User: The target is a phage tail protein from Enterobacteriaceae: MNYVYSAKNNVFFPVILLDSYKAAGWDTSDVVPVEESVQVEFTTYKKGKICTPGADGMPAWGDVPIVTPPHGDGDAVSPESLAL

The starting nanobody, numbered sequentially along its chain, is: DVQLVESGGGLVQAGGSLRVSCAASGRTSSIKAMGWFRQAPGKEREFVAAIDLIVGQPYYADSVKGRFTISRDSAKNTVYLQMNSLKPEDTAVYYCAALRRYLPGGAFVEEYYDYWGQGTQVTVSS

This is the structural model for those sequences.
Amino acid sequence: MNYVYSAKNNVFFPVILLDSYKAAGWDTSDVVPVEESVQVEFTTYKKGKICTPGADGMPAWGDVPIVTPPHGDGDAVSPESLAL
Amino acid sequence: DVQLVESGGGLVQAGGSLRVSCAASGRTSSIKAMGWFRQAPGKEREFVAAIDLIVGQPYYADSVKGRFTISRDSAKNTVYLQMNSLKPEDTAVYYCAALRRYLPGGAFVEEYYDYWGQGTQVTVSS
Repeated sequence: MNYVYSAKNNVFFPVILLDSYKAAGWDTSDVVPVEESVQVEFTTYKKGKICTPGADGMPAWGDVPIVTPPHGDGDAVSPESLAL
Repeated sequence: DVQLVESGGGLVQAGGSLRVSCAASGRTSSIKAMGWFRQAPGKEREFVAAIDLIVGQPYYADSVKGRFTISRDSAKNTVYLQMNSLKPEDTAVYYCAALRRYLPGGAFVEEYYDYWGQGTQVTVSS
């Protein structure tokens, strides 16, 4: 299964589900194809690191923030309609 | 105001399988990710697996990838950890944890989890 990466969302979408995410309201305009090995690397634990968008629009490793992260709210579209 | 209750722990032979569950209750609409951490006696608590409840993206520790599968019941605010091919080194107390904010790429960062369960013991005999 092939993946795309969205730097804007910092998310890997399976290619076969991409149209479903678009229909659910996700902004998928910036997605780029990535090799499966890249998706595997950046969804596997790495001590002291967090996956962040790189300057080239690809995933990169960043450091865990030193300060308490800001709380987000619940504005994101629910993925329950996107059965896997 | 959110409670997490683990279940499904127990004793299992090496090579066997076990499924643990975590049910969230209370103000669950604020939960954006849930995951599992584990702690063996005398060791630091370590990340096992997590799932983003917005996108459904799973994350795994390298030591469990290919053997463990995290999934969710979208209707019940419940996540499951299916543990296959269990090894004695998987023996630990498994803690469920939940995160209130959407933090892609950070679902495995222990410091961001707001809620923790009491733990369920998993023991893998040789």

Expert: All the structures and binding effects discussed here are computed, and none is measured.

User: What does F108L do in the nanobody's CDR3?

Expert: F108L leaves predicted binding about the same. It trades an aromatic ring for a smaller hydrophobic side chain, but neither version is placed reliably on the target, so there are no contacts to compare. The starting design remains the parent sequence.

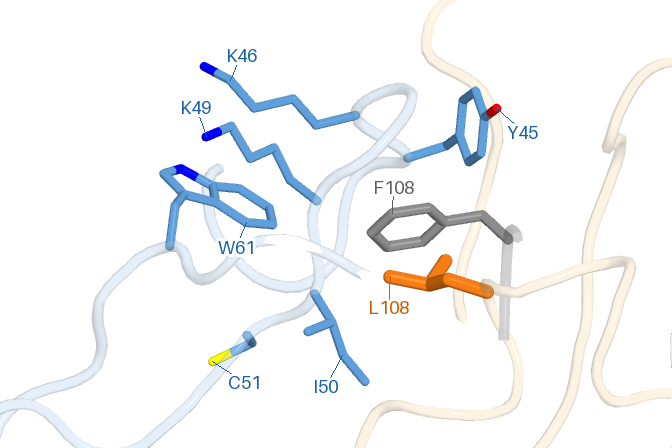
F108L near target Tyr45, Ile50 and Trp61, with the old side chain in gray, the new one in orange and target residues in blue. The close-ups each come from a single predicted structure, whose polar contacts are dashed; the text follows the consensus of the predictions, so the two can differ.

User: What about G105T/F108R, both in CDR3?

Expert: This mutant ranks lower and is dropped. Threonine restricts a flexible backbone position, and arginine puts a charge where a hydrophobic ring was. Either could be costly, but the binding mode is uncertain before and after, so contacts offer no explanation.

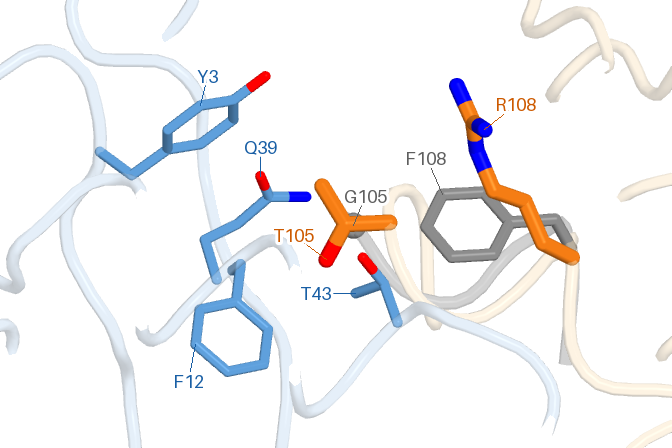
G105T/F108R, with the old binder laid onto the new pose near target Tyr3, Phe12, Gln39 and Thr43.

User: And G105A by itself?

Expert: G105A is also a poorer predicted binder than the parent sequence, again without a dependable placement. Both replacements of the binder's Gly105 accompany a decline, so the loop may need a backbone shape that glycine adopts most easily. Glycine stays.

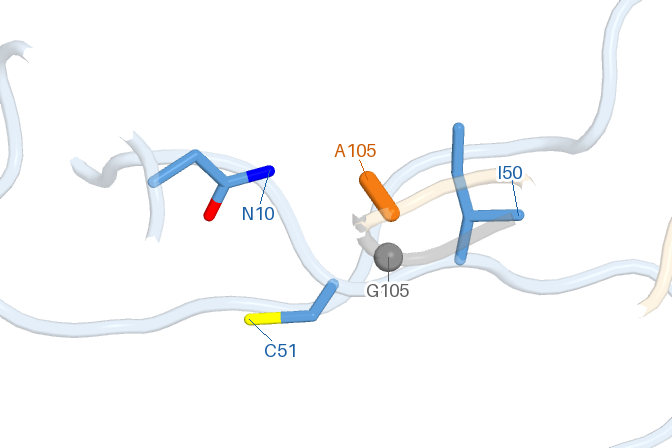
G105A, shown with target Asn10, Ile50 and Cys51.

User: How does L103F/F108I, another CDR3 pair, fare?

Expert: L103F/F108I is predicted to bind better and becomes the parent sequence. The nanobody now settles into a defined position. Its Phe103 rests against target Ile50 and Pro65, while its Ile108 meets target Tyr45 and Ile50. Both side chains plausibly help cover a hydrophobic patch around that strand isoleucine, though this mutant cannot divide the credit between them.

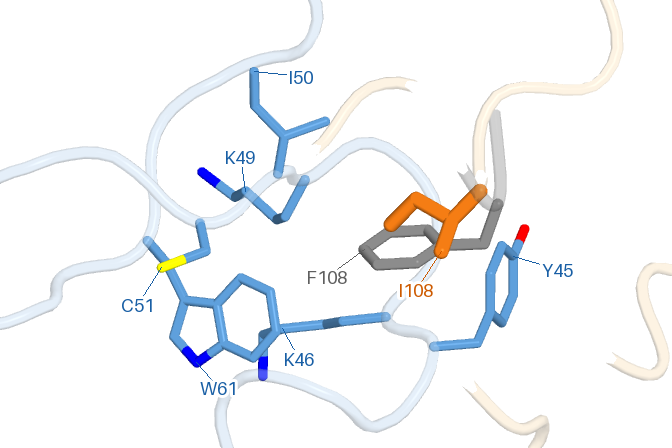
The F108I mutation, shown with target Tyr45, Lys46, Lys49, Ile50 and Trp61.

User: What happens with S29T/D114G, in CDR1 and CDR3?

Expert: It underperforms in silico and is set aside. Neither position holds a consistent contact with the target before or after, yet the nanobody sits differently. The cost may be indirect, perhaps a change in loop shape when glycine replaces aspartate, but the contacts do not account for it.

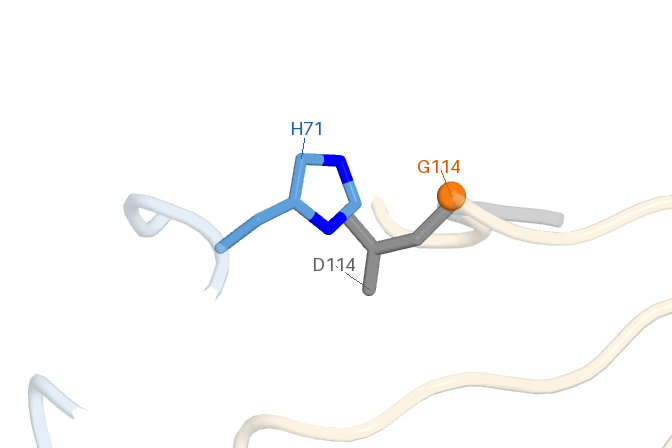
The D114G mutation, shown with target His71.

User: What does P58K do in CDR2?

Expert: P58K is predicted to boost binding and is carried forward. The binder's Pro58 only grazes target Thr43, as does the lysine replacing it, so no new contact there explains the gain. The nanobody does reposition. One possibility is that removing proline's rigid ring lets neighboring CDR2 residues fit the target more comfortably.

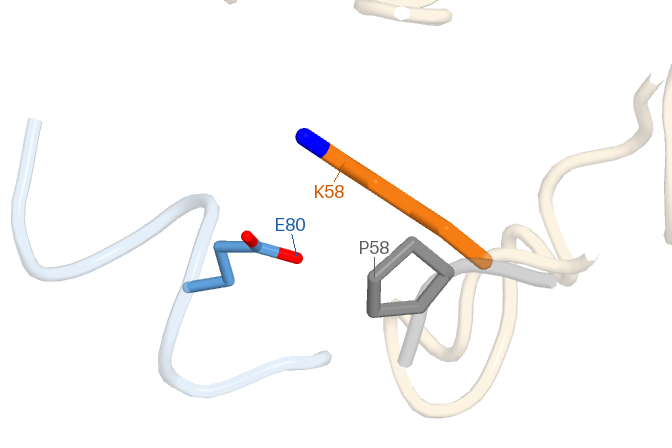
P58K, shown with target Glu80.

User: And V55I/R101L, in CDR2 and CDR3?

Expert: The mutant ranks level with the parent sequence and is not adopted. The binder's Val55 lies against target Val11 and Trp26, with a backbone hydrogen bond to Tyr21. Isoleucine keeps all this and also presses against Tyr21.

The binder's Arg101 skims target Thr68, Pro69 and His71, whereas leucine nestles against Val67 and Pro70. Framework Lys65 also gains contact with target Thr44. Together, these added contacts bring no net predicted benefit.

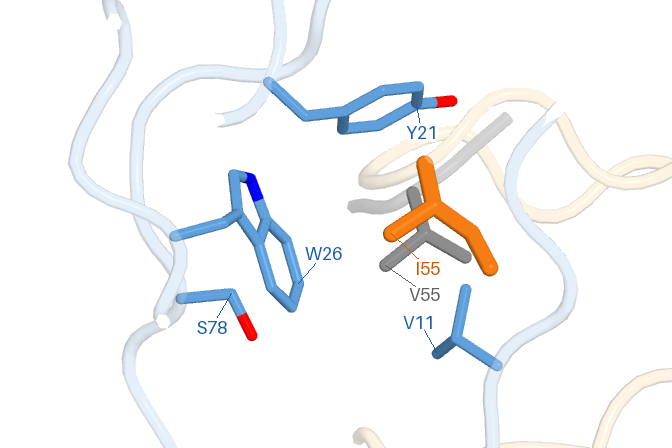
The V55I mutation, shown with target Val11, Tyr21, Trp26 and Ser78.

User: What about L99D in CDR3?

Expert: L99D makes no real difference to predicted binding. Exchanging a hydrophobic side chain for an acid is a big chemical change, but neither engages the target consistently, which may be why it is tolerated. The parent sequence keeps its leucine.

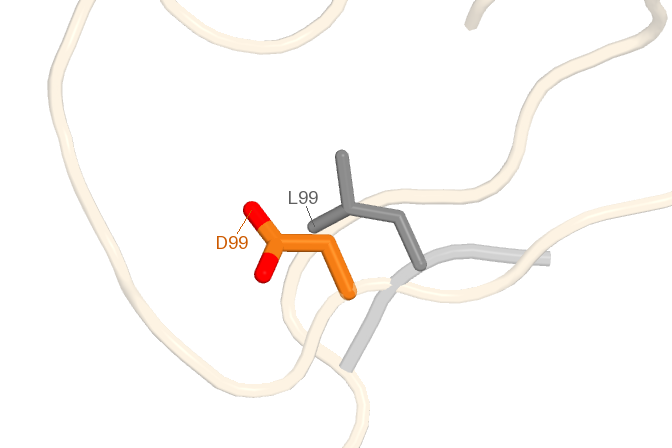
L99D, with no target residue close enough to be drawn.

User: How does A107E, in the same loop, compare?

Expert: A107E outperforms in silico and joins the parent sequence. Neither alanine nor glutamate makes a lasting contact with the target, so the cause is unclear. Glutamate might suit an exposed position or influence the shape of CDR3 beside the binder's Ile108.

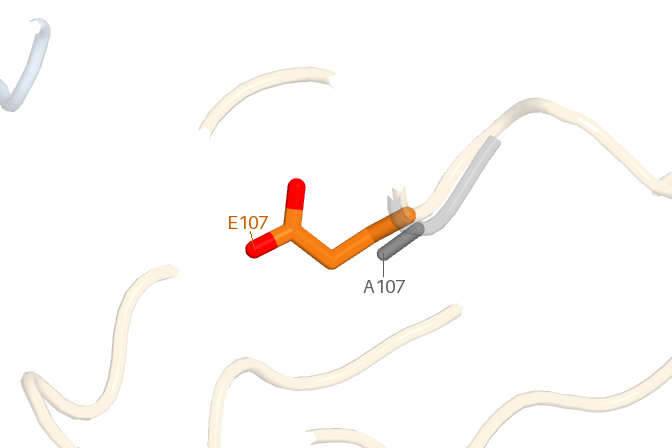
A107E, with no target residue near enough to appear.

User: What is the effect of Y59R/Y102F, in CDR2 and CDR3?

Expert: Y59R/Y102F is predicted to bind far worse and is discarded. In the parent sequence, Tyr59 leans on Thr43 in a target helix, and Tyr102 brushes target Val11 and Trp26. The mutant can no longer be placed with confidence. Replacing the ring at 59 with a flexible, charged chain seems the harsher change, but the lost hydroxyl at 102 could also matter.

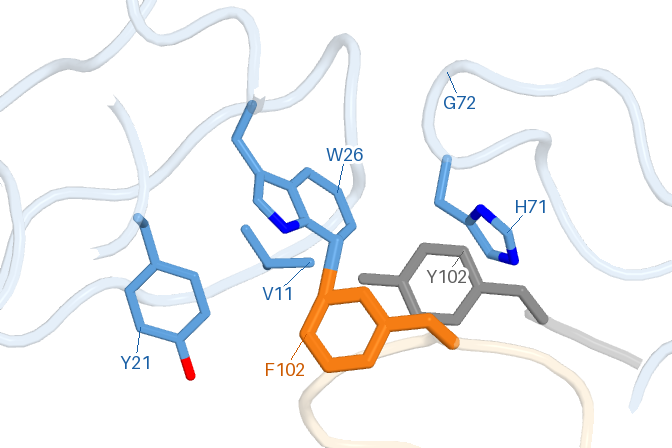
The Y102F mutation, shown with target Val11, Tyr21, Trp26, His71 and Gly72.

User: What if I108F restores the original CDR3 phenylalanine?

Expert: I108F is predicted to diminish binding, so isoleucine stays. The binder's Ile108 sits against target Tyr45, while phenylalanine spreads across Thr43, Thr44, Tyr45 and Trp61. The nanobody moves, and its Arg101 comes to rest on target Pro69. The larger ring may reach more of the target at the expense of the overall fit. This mutant isolates position 108 and shows that isoleucine is preferred over phenylalanine in this background.

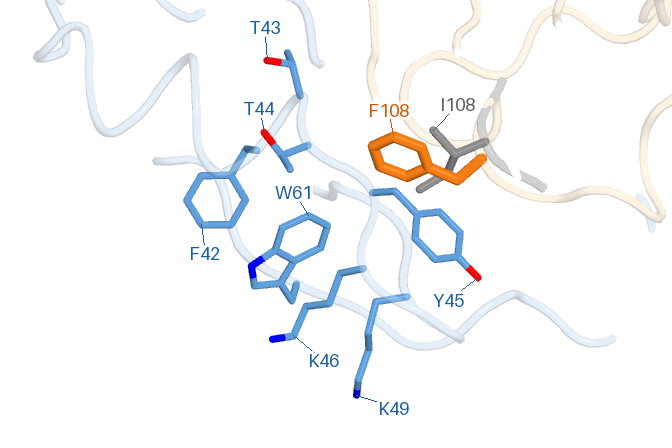
I108F, shown with target Thr43, Thr44, Tyr45 and Trp61.

User: What about Q57N/R101Y, in CDR2 and CDR3?

Expert: This mutant ranks far lower and is not kept. The binder's Gln57 hydrogen bonds to the backbone of target Phe12 and lies against Thr43. The shorter asparagine retains the bond but rests on Phe12 instead of Thr43. At binder position 101, tyrosine turns a glancing contact with target Pro70 into a fuller one. Lost reach at 57 or an awkward ring at 101 could be responsible, and the pair does not separate them.

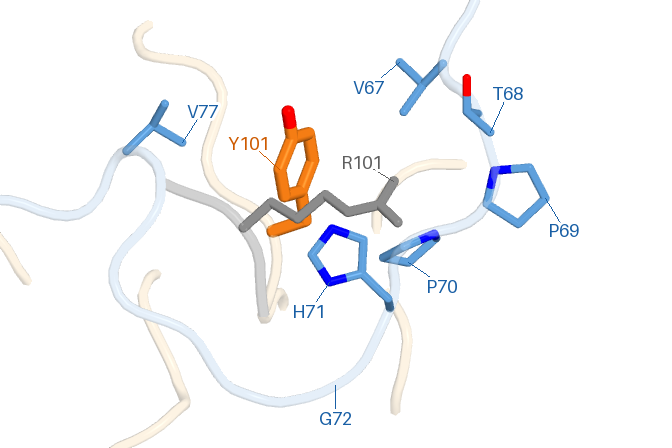
The R101Y mutation, shown with target Val67, Pro69, Pro70 and His71.

User: How does I108L fare in CDR3?

Expert: I108L is a poorer predicted binder, and the parent sequence is unchanged. Leucine meets target Tyr45 just as isoleucine does, so the contacts do not distinguish them. Their size is the same, which points to shape: isoleucine branches closer to the backbone and may fit the site or brace the loop better. That would also fit leucine offering no advantage over phenylalanine in the starting design.

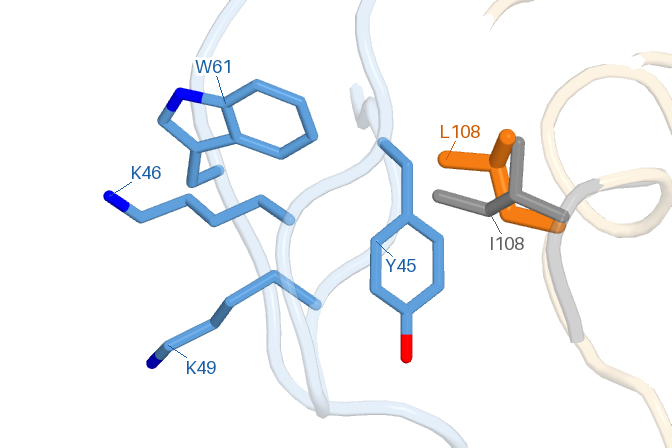
I108L, shown with target Tyr45, Lys46, Lys49 and Trp61.

User: And V109P, next door?

Expert: With V109P the nanobody is predicted to bind far worse, so valine is retained. The binder's Val109 makes a hydrophobic contact with Val64 in a target loop, while the mutant has no reliable binding mode. Proline constrains the backbone and removes its amide hydrogen, so it may distort CDR3 as well as disturb that contact.

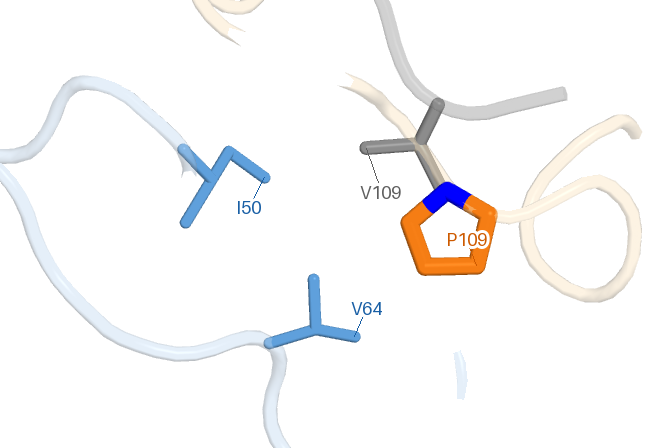
V109P, shown with target Ile50 and Val64.

User: What does Y59V/R101Q do, in CDR2 and CDR3?

Expert: It underperforms by a wide margin in silico and is dropped. In the parent sequence, Tyr59 covers target Thr43 and Arg101 only just reaches target Pro70. The mutant's placement is uncertain. Valine is hydrophobic but may be too short to stand in for the ring, although glutamine's removal of the charge at 101 could contribute.

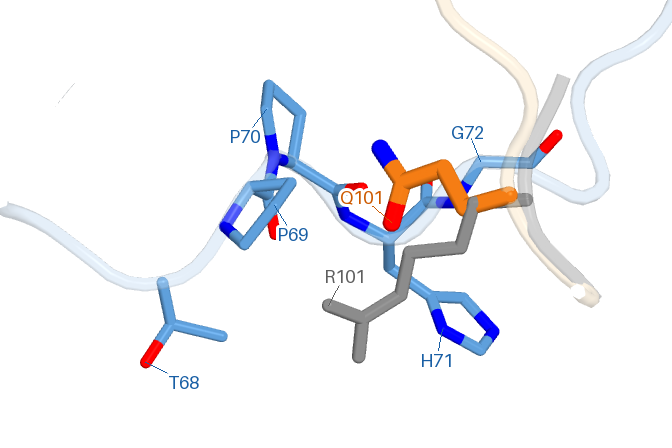
The R101Q mutation, with the mutant laid onto the earlier pose near target Thr68, Pro69, Pro70 and His71.

User: And Y59A/I108K, in the same two loops?

Expert: Y59A/I108K ranks far lower, has no well-defined position on the target and is not adopted. Alanine removes the ring that meets target Thr43, and lysine puts a charge in place of the hydrophobic side chain against target Tyr45. Every mutant that replaces the binder's Tyr59 falls sharply, which suggests it matters, but each carries a second mutation.

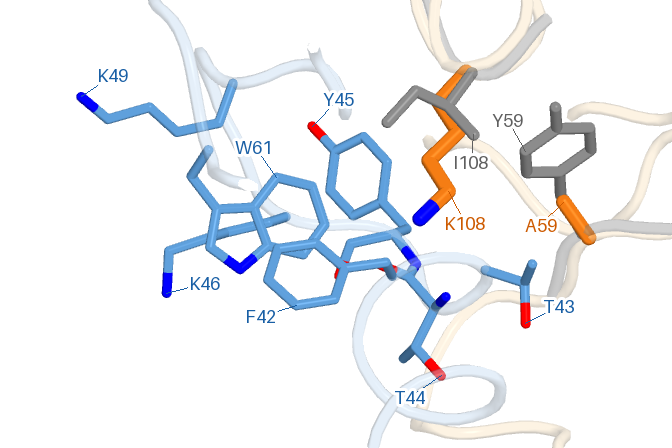
Y59A/I108K, with the mutant laid onto the earlier pose near target Thr43, Thr44, Tyr45 and Lys46.

User: Which design is best overall, and what does this target want?

Expert: The best carries P58K/L103F/A107E/F108I. It ranks far higher than the starting design, and its interface is predicted with confidence.

Its sequence is: DVQLVESGGGLVQAGGSLRVSCAASGRTSSIKAMGWFRQAPGKEREFVAAIDLIVGQKYYADSVKGRFTISRDSAKNTVYLQMNSLKPEDTAVYYCAALRRYFPGGEIVEEYYDYWGQGTQVTVSS

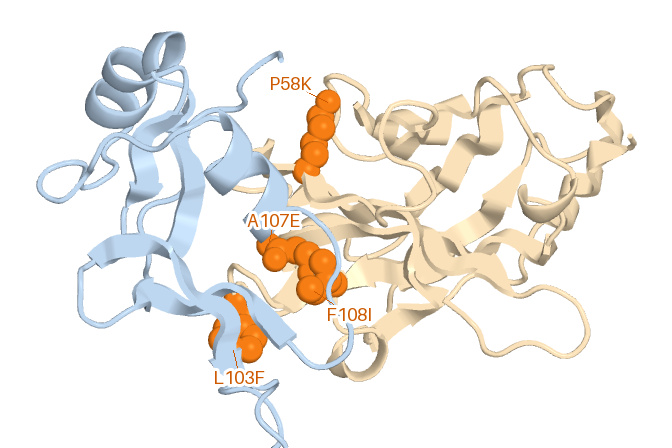
The final complex, with the target in pale blue, the binder in pale orange and side chains that differ from the start as orange spheres.

The predictions favor a hydrophobic CDR3 face, with Phe103 on target Ile50, Ile108 on target Tyr45, and Val109 and Tyr112 on target Val64. Tyr112 also hydrogen bonds to the backbone of target Pro65. The binder's Pro104 lies against target Asn10 and Val11, with a backbone hydrogen bond to Asn10.

In CDR2, the modelled interface uses branched hydrophobic side chains: Ile54 meets target Trp26, and Val55 sits among target Val11, Phe13, Tyr21 and Trp26. Gln57 offers a polar side chain long enough to bond to the target's Phe12 backbone while touching Thr43, where the binder's Tyr59 also rests its ring. From the framework, Phe47 contacts target Tyr45, Tyr60 forms backbone hydrogen bonds with target Thr43 and Tyr45, and Lys65 bonds to target Thr44.

The predictions also favor binder Lys58 and Glu107, for reasons the contacts leave open, and Gly105, judging from the starting design. They disfavor proline at 109 and leucine or phenylalanine at 108. On the weaker evidence of paired mutations, they also argue against replacing Tyr59, shortening Gln57 or placing a positive charge at 108.